# Editing a nanobody against sporulation protein YabP

Target, YabP from Bacillota: MQEILHSLTIEQQKSITVTGIESVASFSESQIALSLAGSNVKLYVTGSGLKITGFSKTSGTFTATGSVSGVRYGGKSLKAKLFK

Starting nanobody, numbered sequentially rather than by an antibody scheme: QVQLVESGGGVVQPGRSLRLSCAASGSVSRIVIMGWYRQAPGKQRELVASILVAADLTNYADSVKGRFTISRDNSKNTMYLQMNSLKPEDTAVYYCYAQVPPSPDPSKPGAIDYWGQGTQVTVSS

The two are predicted to dock like this:
Amino acid sequence: MQEILHSLTIEQQKSITVTGIESVASFSESQIALSLAGSNVKLYVTGSGLKITGFSKTSGTFTATGSVSGVRYGGKSLKAKLFK
Amino acid sequence: QVQLVESGGGVVQPGRSLRLSCAASGSVSRIVIMGWYRQAPGKQRELVASILVAADLTNYADSVKGRFTISRDNSKNTMYLQMNSLKPEDTAVYYCYAQVPPSPDPSKPGAIDYWGQGTQVTVSS
């Protein structure tokens, strides 16, 4: 099984770039949830005025701007639990 | 460049419905997010509903969930907002919104946010 890497870059608390994602699970101006490739864990970005500026399913890349206040890993895919 | 033109606003009684339309033209293939914002007098502009185009993923403000539905017709480059069970607190100017990636050419800096002219929705008894 091939390891799938992800990376996270936040510049000046104003922009965020994430690689190695599978999808955007949810988004709003205050929180964005990203599903990481090869994982049942989500990456949550919190802040204010968050605007998605790019998303590519093909390259697994995501970009956004806004005031970034926090990042956390958490949550589990509910579908994965239901279909064991 | 992207141009957005709204239509469908008007005056309606509480509990009734309206459907807003937003026609997009220009570089529409670059659009990442389309959505609706609204602004009531004396208040800040707030998100109503949006769609992340590549994922076909929708987001709604809590105050409109279950009452409003955002949708798109790709063949006409048109987005819609179906507003059901309208309340007086929905009274506002509604703006169509689109966001594109930043320009890769630094000699041609372009806006990443595009807004329509706004359409008034008034809900009064």
């Amino acid at each position: 099984m091939q390891e799938i890497l992800h990376s996270l870059t936040i510049e000046q608390q104003k922009s965020i770039t994430v690689t190695g994602i599978e999808s955007v699970a949810s988004f709003s101006e205050s929180q964005i949830a990203l599903s990481l490739a090869g994982s049942n864990v989500k990456l949550y970005v919190t802040g204010s005025g968050l605007k998605i500026t790019g998303f590519s399913k093909t390259s697994g890349t995501f970009t956004a701007t806004g005031s970034v206040s926090g990042v956390r890993y958490g949550g589990k895919s509910l579908k994965a639990k239901l279909f064991k | 460049q992207v141009q957005l033109v709204e239509s469908g606003g008007g005056v309606v009684q509480p509990g009734r419905s309206l459907r807003l339309s937003c026609a997009a033209s220009g570089s529409v293939s670059r659009i990442v997010i389309m959505g609706w914002y609204r602004q009531a007098p004396g208040k800040q502009r707030e998100l109503v509903a949006s769609i992340l185009v590549a994922a076909d993923l929708t987001n709604y403000a809590d105050s409109v969930k279950g009452r409003f539905t955002i949708s798109r017709d790709n063949s006409k480059n048109t987005m819609y907002l179906q507003m059901n069970s309208l309340k007086p607190e929905d009274t506002a100017v509604y703006y169509c919104y689109a966001q594109v990636p930043p320009s890769p050419d630094p000699s041609k800096p372009g806006a990443i946010d595009y807004w329509g002219q706004g359409t008034q929705v008034t809900v009064s008894s």

Every structure and binding outcome here comes from computation, not experiment.

## CDR2 and the neighbouring loops

Trial 1. How do A55L and D113F affect target engagement?

Prediction: Probably much weaker engagement. Binder A55 only grazes target F55 and K57, while binder D113 forms a salt bridge with target K51 that phenylalanine cannot make. The variant has no reliable pose. Losing that charge pair is a plausible cause, though the edits are not separated.

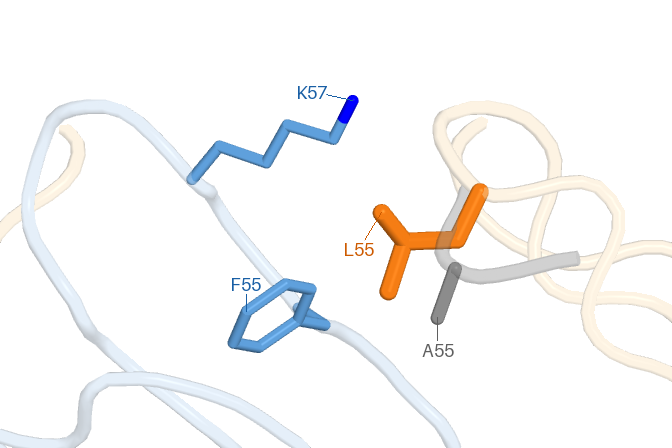
A55L beside target F55 and K57, with the old side chain gray, the new one orange and target residues blue. In every panel, a dashed line is a polar contact in that particular model; the text goes by what most predictions agree on, which may be fewer bonds.

Trial 2. What do L52F and P102K do to the strength of the complex?

Prediction: They weaken it, leaving the pose uncertain. Binder L52 nestles among target V24, F27, I52 and F55, a hydrophobic patch where a rigid ring may fit poorly. Replacing P102, which brushes target T53, could also loosen CDR3.

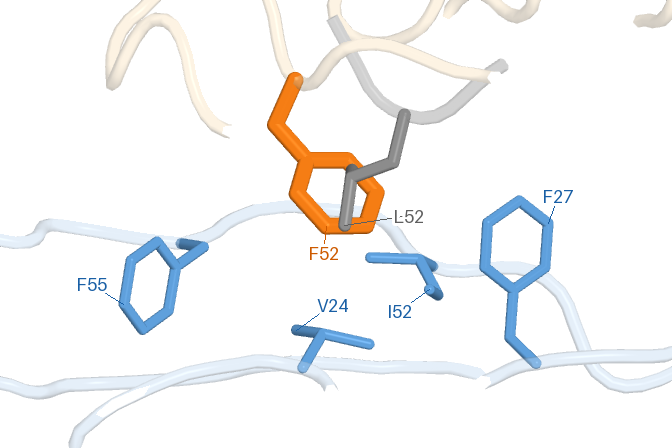
L52F with target V24, F27, I52 and F55.

Trial 3. Does a variant with I51N and L57F at least match the current lead?

Prediction: No, it falls far short, with no dependable pose. Binder L57 lies against target V24, S26 and F27, where phenylalanine may be too bulky. Binder I51 hardly reaches target F27, but a polar replacement could unsettle the nanobody's own packing.

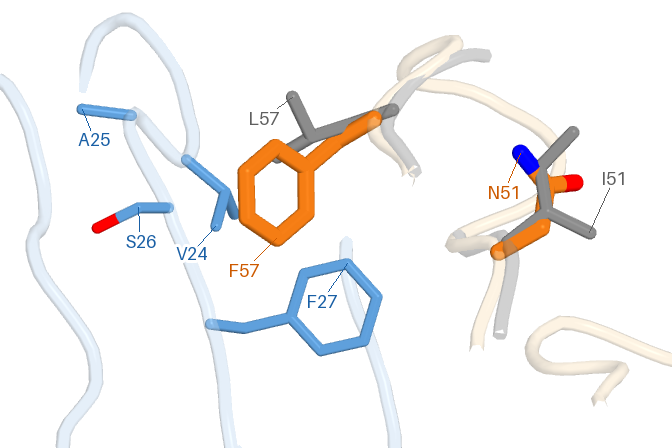
L57F and I51N laid onto the earlier pose, with target V24, A25, S26 and F27.

Trial 4. What follows for engagement from S50G and V100A?

Prediction: Probably weaker engagement. Binder S50 rests against target F27, and binder V100 skims target T53. Both edits remove side-chain atoms, perhaps costing support, and the variant finds no convincing pose.

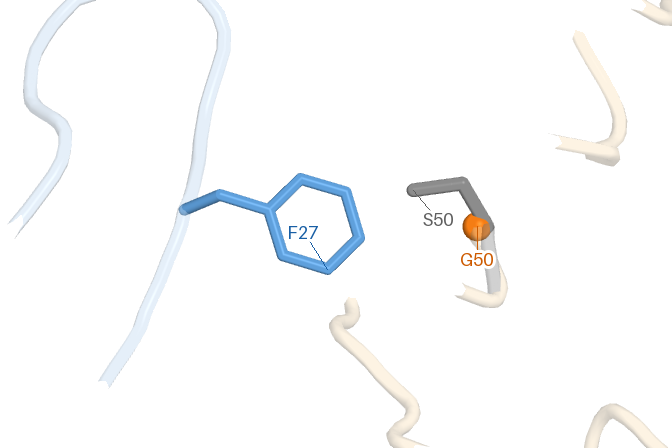
S50G laid onto the earlier pose, with target F27.

Trial 5. What does A55Y alone do to the complex?

Prediction: It weakens it, and the pose becomes unreliable. Alanine sits just within reach of target F55 and K57, and tyrosine's large ring may not fit that space.

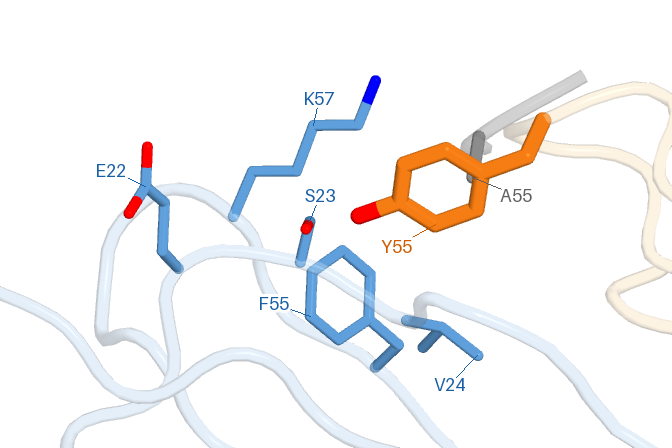
A55Y with target E22, S23, V24, F55 and K57.

## CDR3 and the strand carrying target K51

Trial 6. Is a variant with I33V and Q99E at least as good as the current lead?

Prediction: No, it falls short and lacks a settled pose. Valine shortens the CDR1 side chain that meets target F27 and I52. Binder Q99 lies against target K51, so glutamate might seem a natural partner, but any attraction fails to carry this pair of edits.

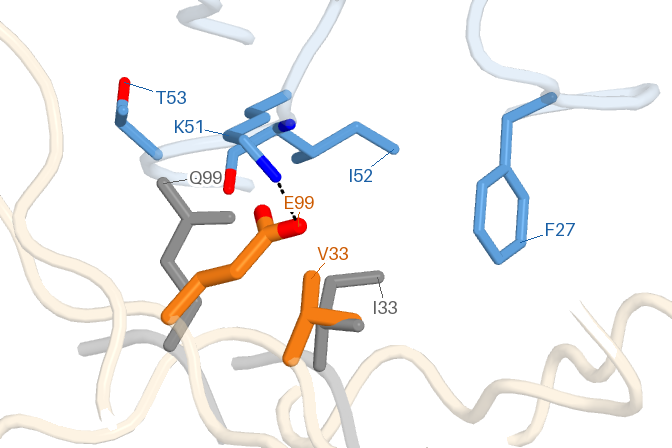
Q99E and I33V with target F27, K51, I52 and T53.

Trial 7. How does Q99R affect engagement?

Prediction: Probably stronger engagement, making this the current lead. Like glutamine, arginine lies against target K51, although it brings positive charges together. Its length and hydrogen-bonding capacity may outweigh the repulsion, but the contacts here do not explain the gain.

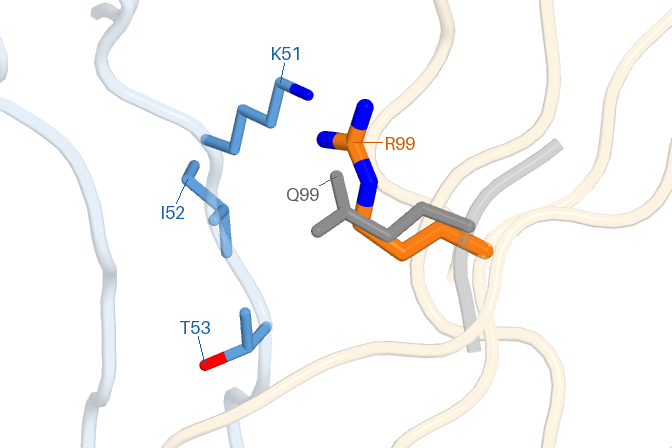
Q99R with target K51, I52 and T53.

Trial 8. What do P101Q and G110N do to the strength of the complex?

Prediction: Nothing notable, so neither is kept. Binder position 101 still grazes target T53 and now also T63, while position 110 gives up its faint touch on target T53 and T65. Binder I33 loses contact with target I52, apparently at little net cost.

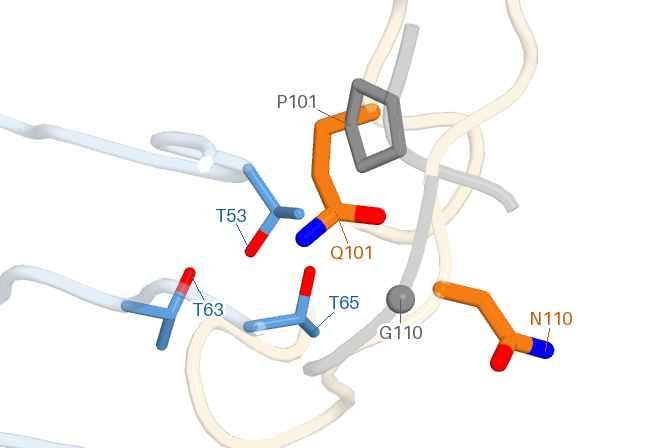
P101Q and G110N with target T53, T63 and T65.

## Binder position 57 and the CDR3 loop

Trial 9. Does a variant with L57V and S107R measure up to the current lead?

Prediction: Yes, it surpasses it, and both edits carry forward. The shorter valine keeps target F27 but lets go of V24 and S26. Binder position 107, previously without a steady partner, now reaches target T61. That added contact may account for the gain, though neither edit is tested alone.

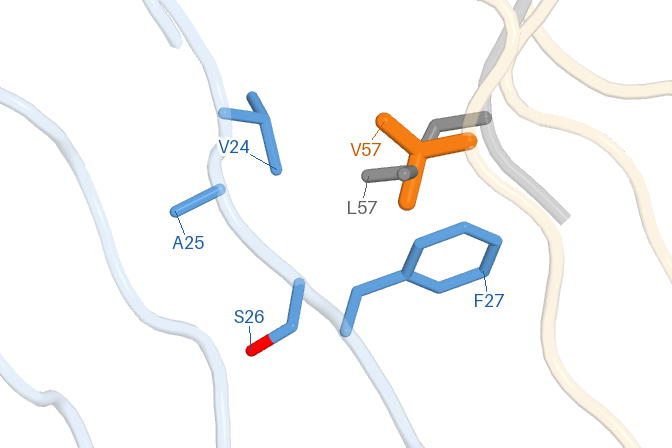
L57V with target V24, A25, S26 and F27.

Trial 10. What is the consequence of V57L and P102R for engagement?

Prediction: Probably stronger engagement, and both are kept. The restored leucine extends from target F27 across V24, A25 and S26. Binder R102, like the proline before it, makes no lasting contact. Elsewhere in CDR3, R107 gains a backbone hydrogen bond to target T17, and P109 settles against target S15 and T63. Fuller packing and a reseated loop could both contribute.

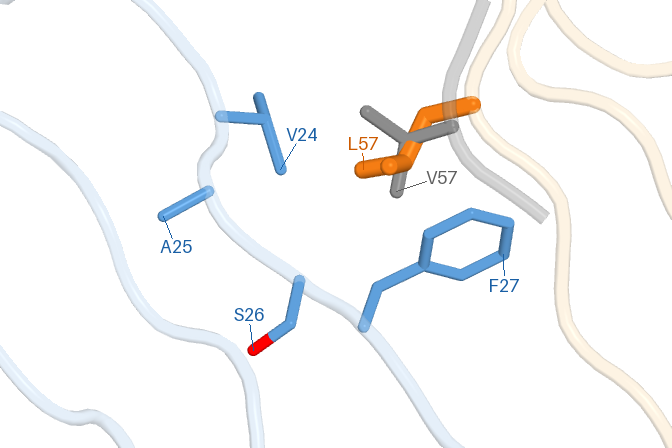
V57L with target V24, A25, S26 and F27.

Trial 11. What do L57Q and R99L do to the complex?

Prediction: They weaken it greatly, and no reliable pose remains. Glutamine puts a polar group where leucine covers target V24 through F27. In the current lead, binder R99 lies against target K51 and T53 and hydrogen-bonds to the backbone of target I52, a bond leucine's side chain cannot make. Either loss could matter.

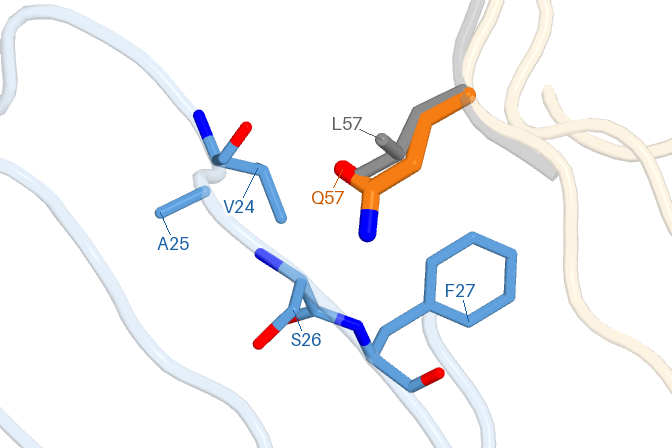
L57Q laid onto the earlier pose, with target V24, A25, S26 and F27.

## CDR1, CDR2 and binder position 107

Trial 12. Does a variant with V32M and R107G hold its own against the current lead?

Prediction: No, it falls short. Methionine adds target I52 and F55 to valine's contacts with T53 and G54. However, binder G107 loses target T17 and T61, binder P109 leaves target S15 and T63, and binder I33 leaves target F27. Glycine may loosen CDR3, or methionine may displace its neighbours.

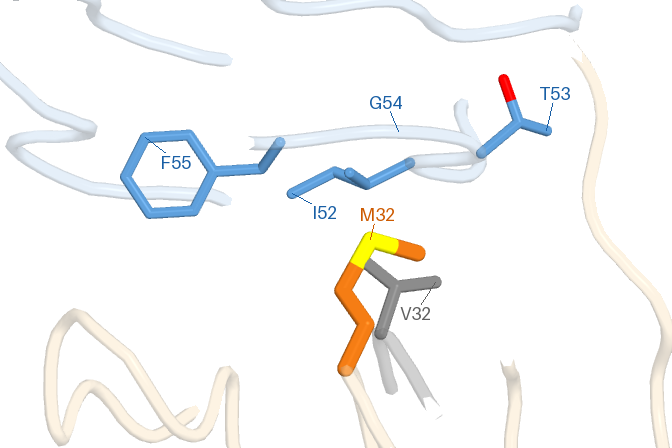
V32M with target I52, T53, G54 and F55.

Trial 13. How do S29D and R107T affect engagement?

Prediction: Probably no change, and the current lead stays. Binder position 29 has no steady contact before or after. Threonine gives up target T61 but keeps the backbone hydrogen bond to target T17, suggesting that arginine's long side chain is dispensable by now.

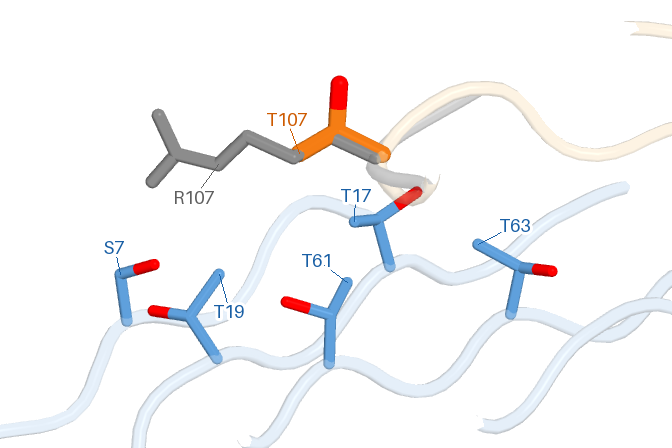
R107T with target S7, T17, T19, T61 and T63.

Trial 14. What does L57W do to the strength of the complex?

Prediction: It weakens it sharply, leaving no credible pose. Leucine fits along target V24 through F27, and tryptophan is probably too large. This single edit supports the suspicion about phenylalanine in trial 3.

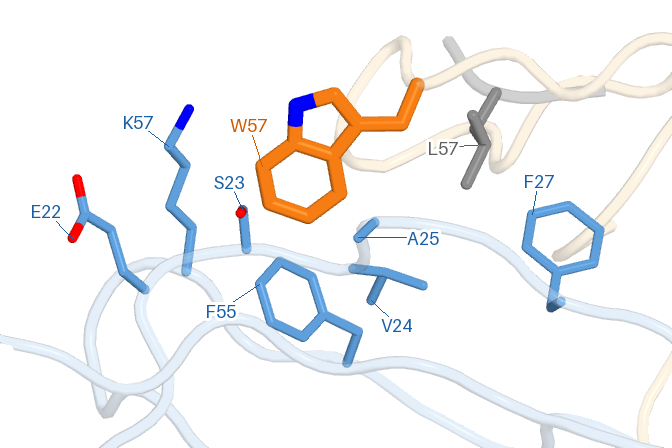
L57W with target E22, S23, V24, A25, F27, F55 and K57.

Trial 15. Is a variant with V53I and R107Y at least the equal of the current lead?

Prediction: Yes, it roughly matches it, without replacing it. Binder position 53 has no steady partner as either residue. Tyrosine keeps the backbone bond to target T17 and the contact with T61, and adds target T19 for no evident benefit.

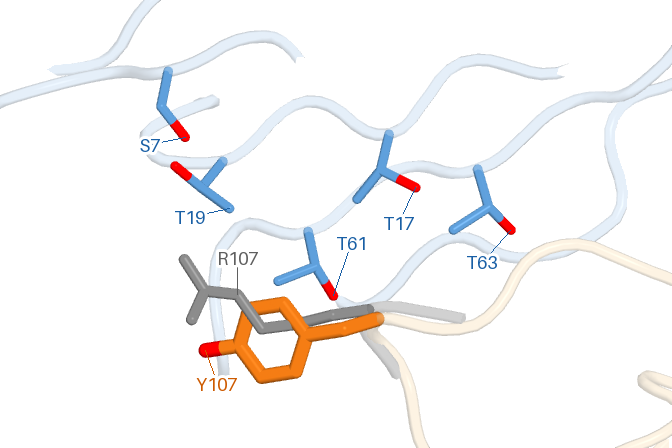
R107Y with target S7, T17, T19, T61 and T63.

Trial 16. What follows for engagement from A55L and R107T?

Prediction: Probably stronger engagement, and both carry forward. Where alanine only brushes target F55, leucine presses against both V24 and F55. Binder T107 keeps the bond to target T17 and drops T61, while binder G110 loses a backbone hydrogen bond to target T53. Since R107T is part of a neutral pair in trial 13, added hydrophobic packing is the likelier cause. That also casts suspicion on D113F in trial 1, although the background differs.

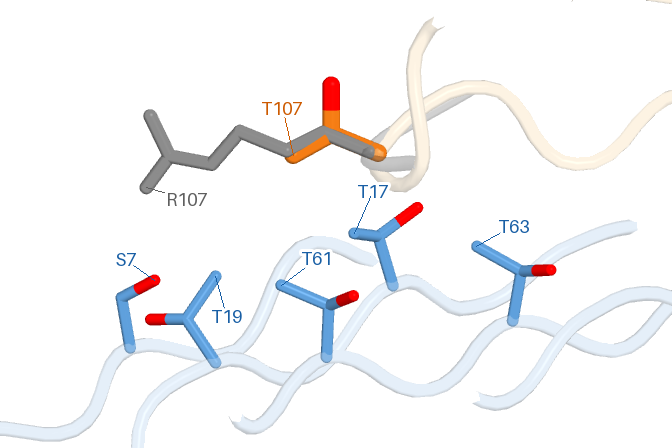
R107T with target S7, T17, T19, T61 and T63.

## Binder position 99 and the backbone of target I52

Trial 17. What do R99K and T107A do to the complex?

Prediction: They weaken it greatly, and the pose is uncertain. Lysine keeps the positive charge near target K51 but lacks arginine's flat guanidinium group, so it may miss the backbone of target I52. Alanine could in principle keep the backbone bond to target T17, but its share of the loss is unknown.

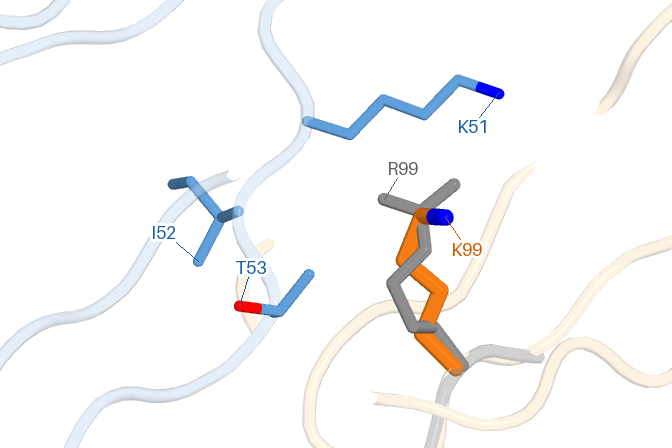
R99K laid onto the earlier pose, with target K51, I52 and T53.

Trial 18. Does the R99Y variant at least match the current lead?

Prediction: No, it falls far short, with no dependable pose. Tyrosine removes the charge repulsion with target K51, yet its stiff ring probably cannot follow arginine's path along target K51 and T53 to the I52 backbone.

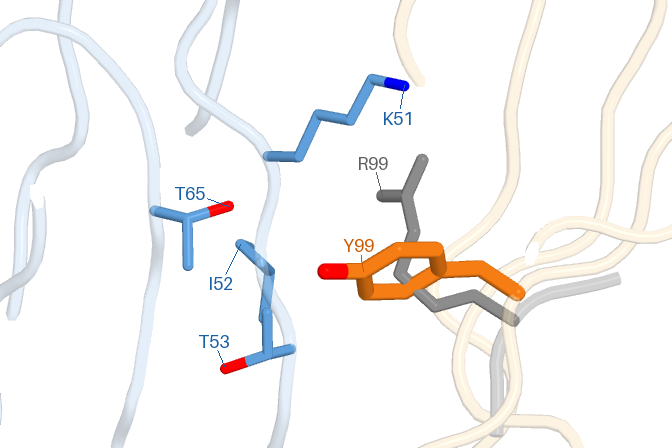
R99Y with target K51, I52, T53 and T65.

## The whole interface

The best design comes from trial 16 and carries A55L, Q99R, P102R and S107T. It has a confidently modelled interface and is predicted to bind far better than the start.

Final sequence: QVQLVESGGGVVQPGRSLRLSCAASGSVSRIVIMGWYRQAPGKQRELVASILVALDLTNYADSVKGRFTISRDNSKNTMYLQMNSLKPEDTAVYYCYARVPRSPDPTKPGAIDYWGQGTQVTVSS

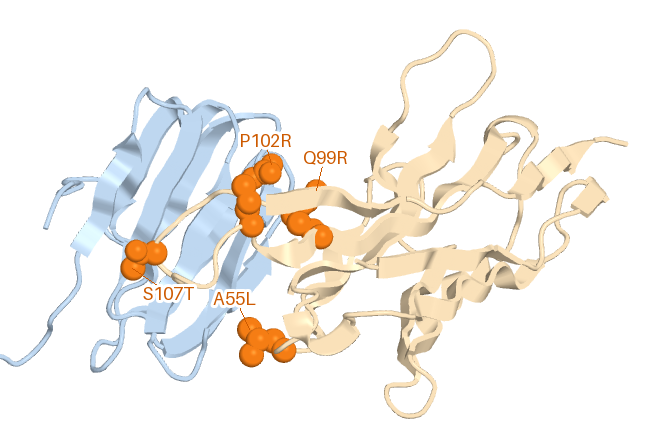
The final complex, with the target pale blue, the binder pale orange and side chains that differ from the start as orange spheres.

What does YabP want from a binder?

The predictions favor medium-sized aliphatic side chains over target V24, F27, I52 and F55, supplied by binder I33, L52, L55 and L57. Binder V32, A54 and N59 border this patch. Valine is tolerated at 57, but every variant with an aromatic ring at 52, 55 or 57 fares worse, as does the one with glutamine at 57.

At binder position 99 they favor arginine, which reaches the backbone of target I52 despite the nearby K51. Tyrosine is disfavored there, as are variants containing glutamate, leucine or lysine, so charge alone is a poor guide.

Further along CDR3, they favor a loop with P109 against target S15 and T63 and a backbone hydrogen bond from position 107 to target T17. Arginine, threonine and tyrosine all support that bond. Glycine or alanine at 107, and replacing D113, call for caution, though each appears only alongside another edit.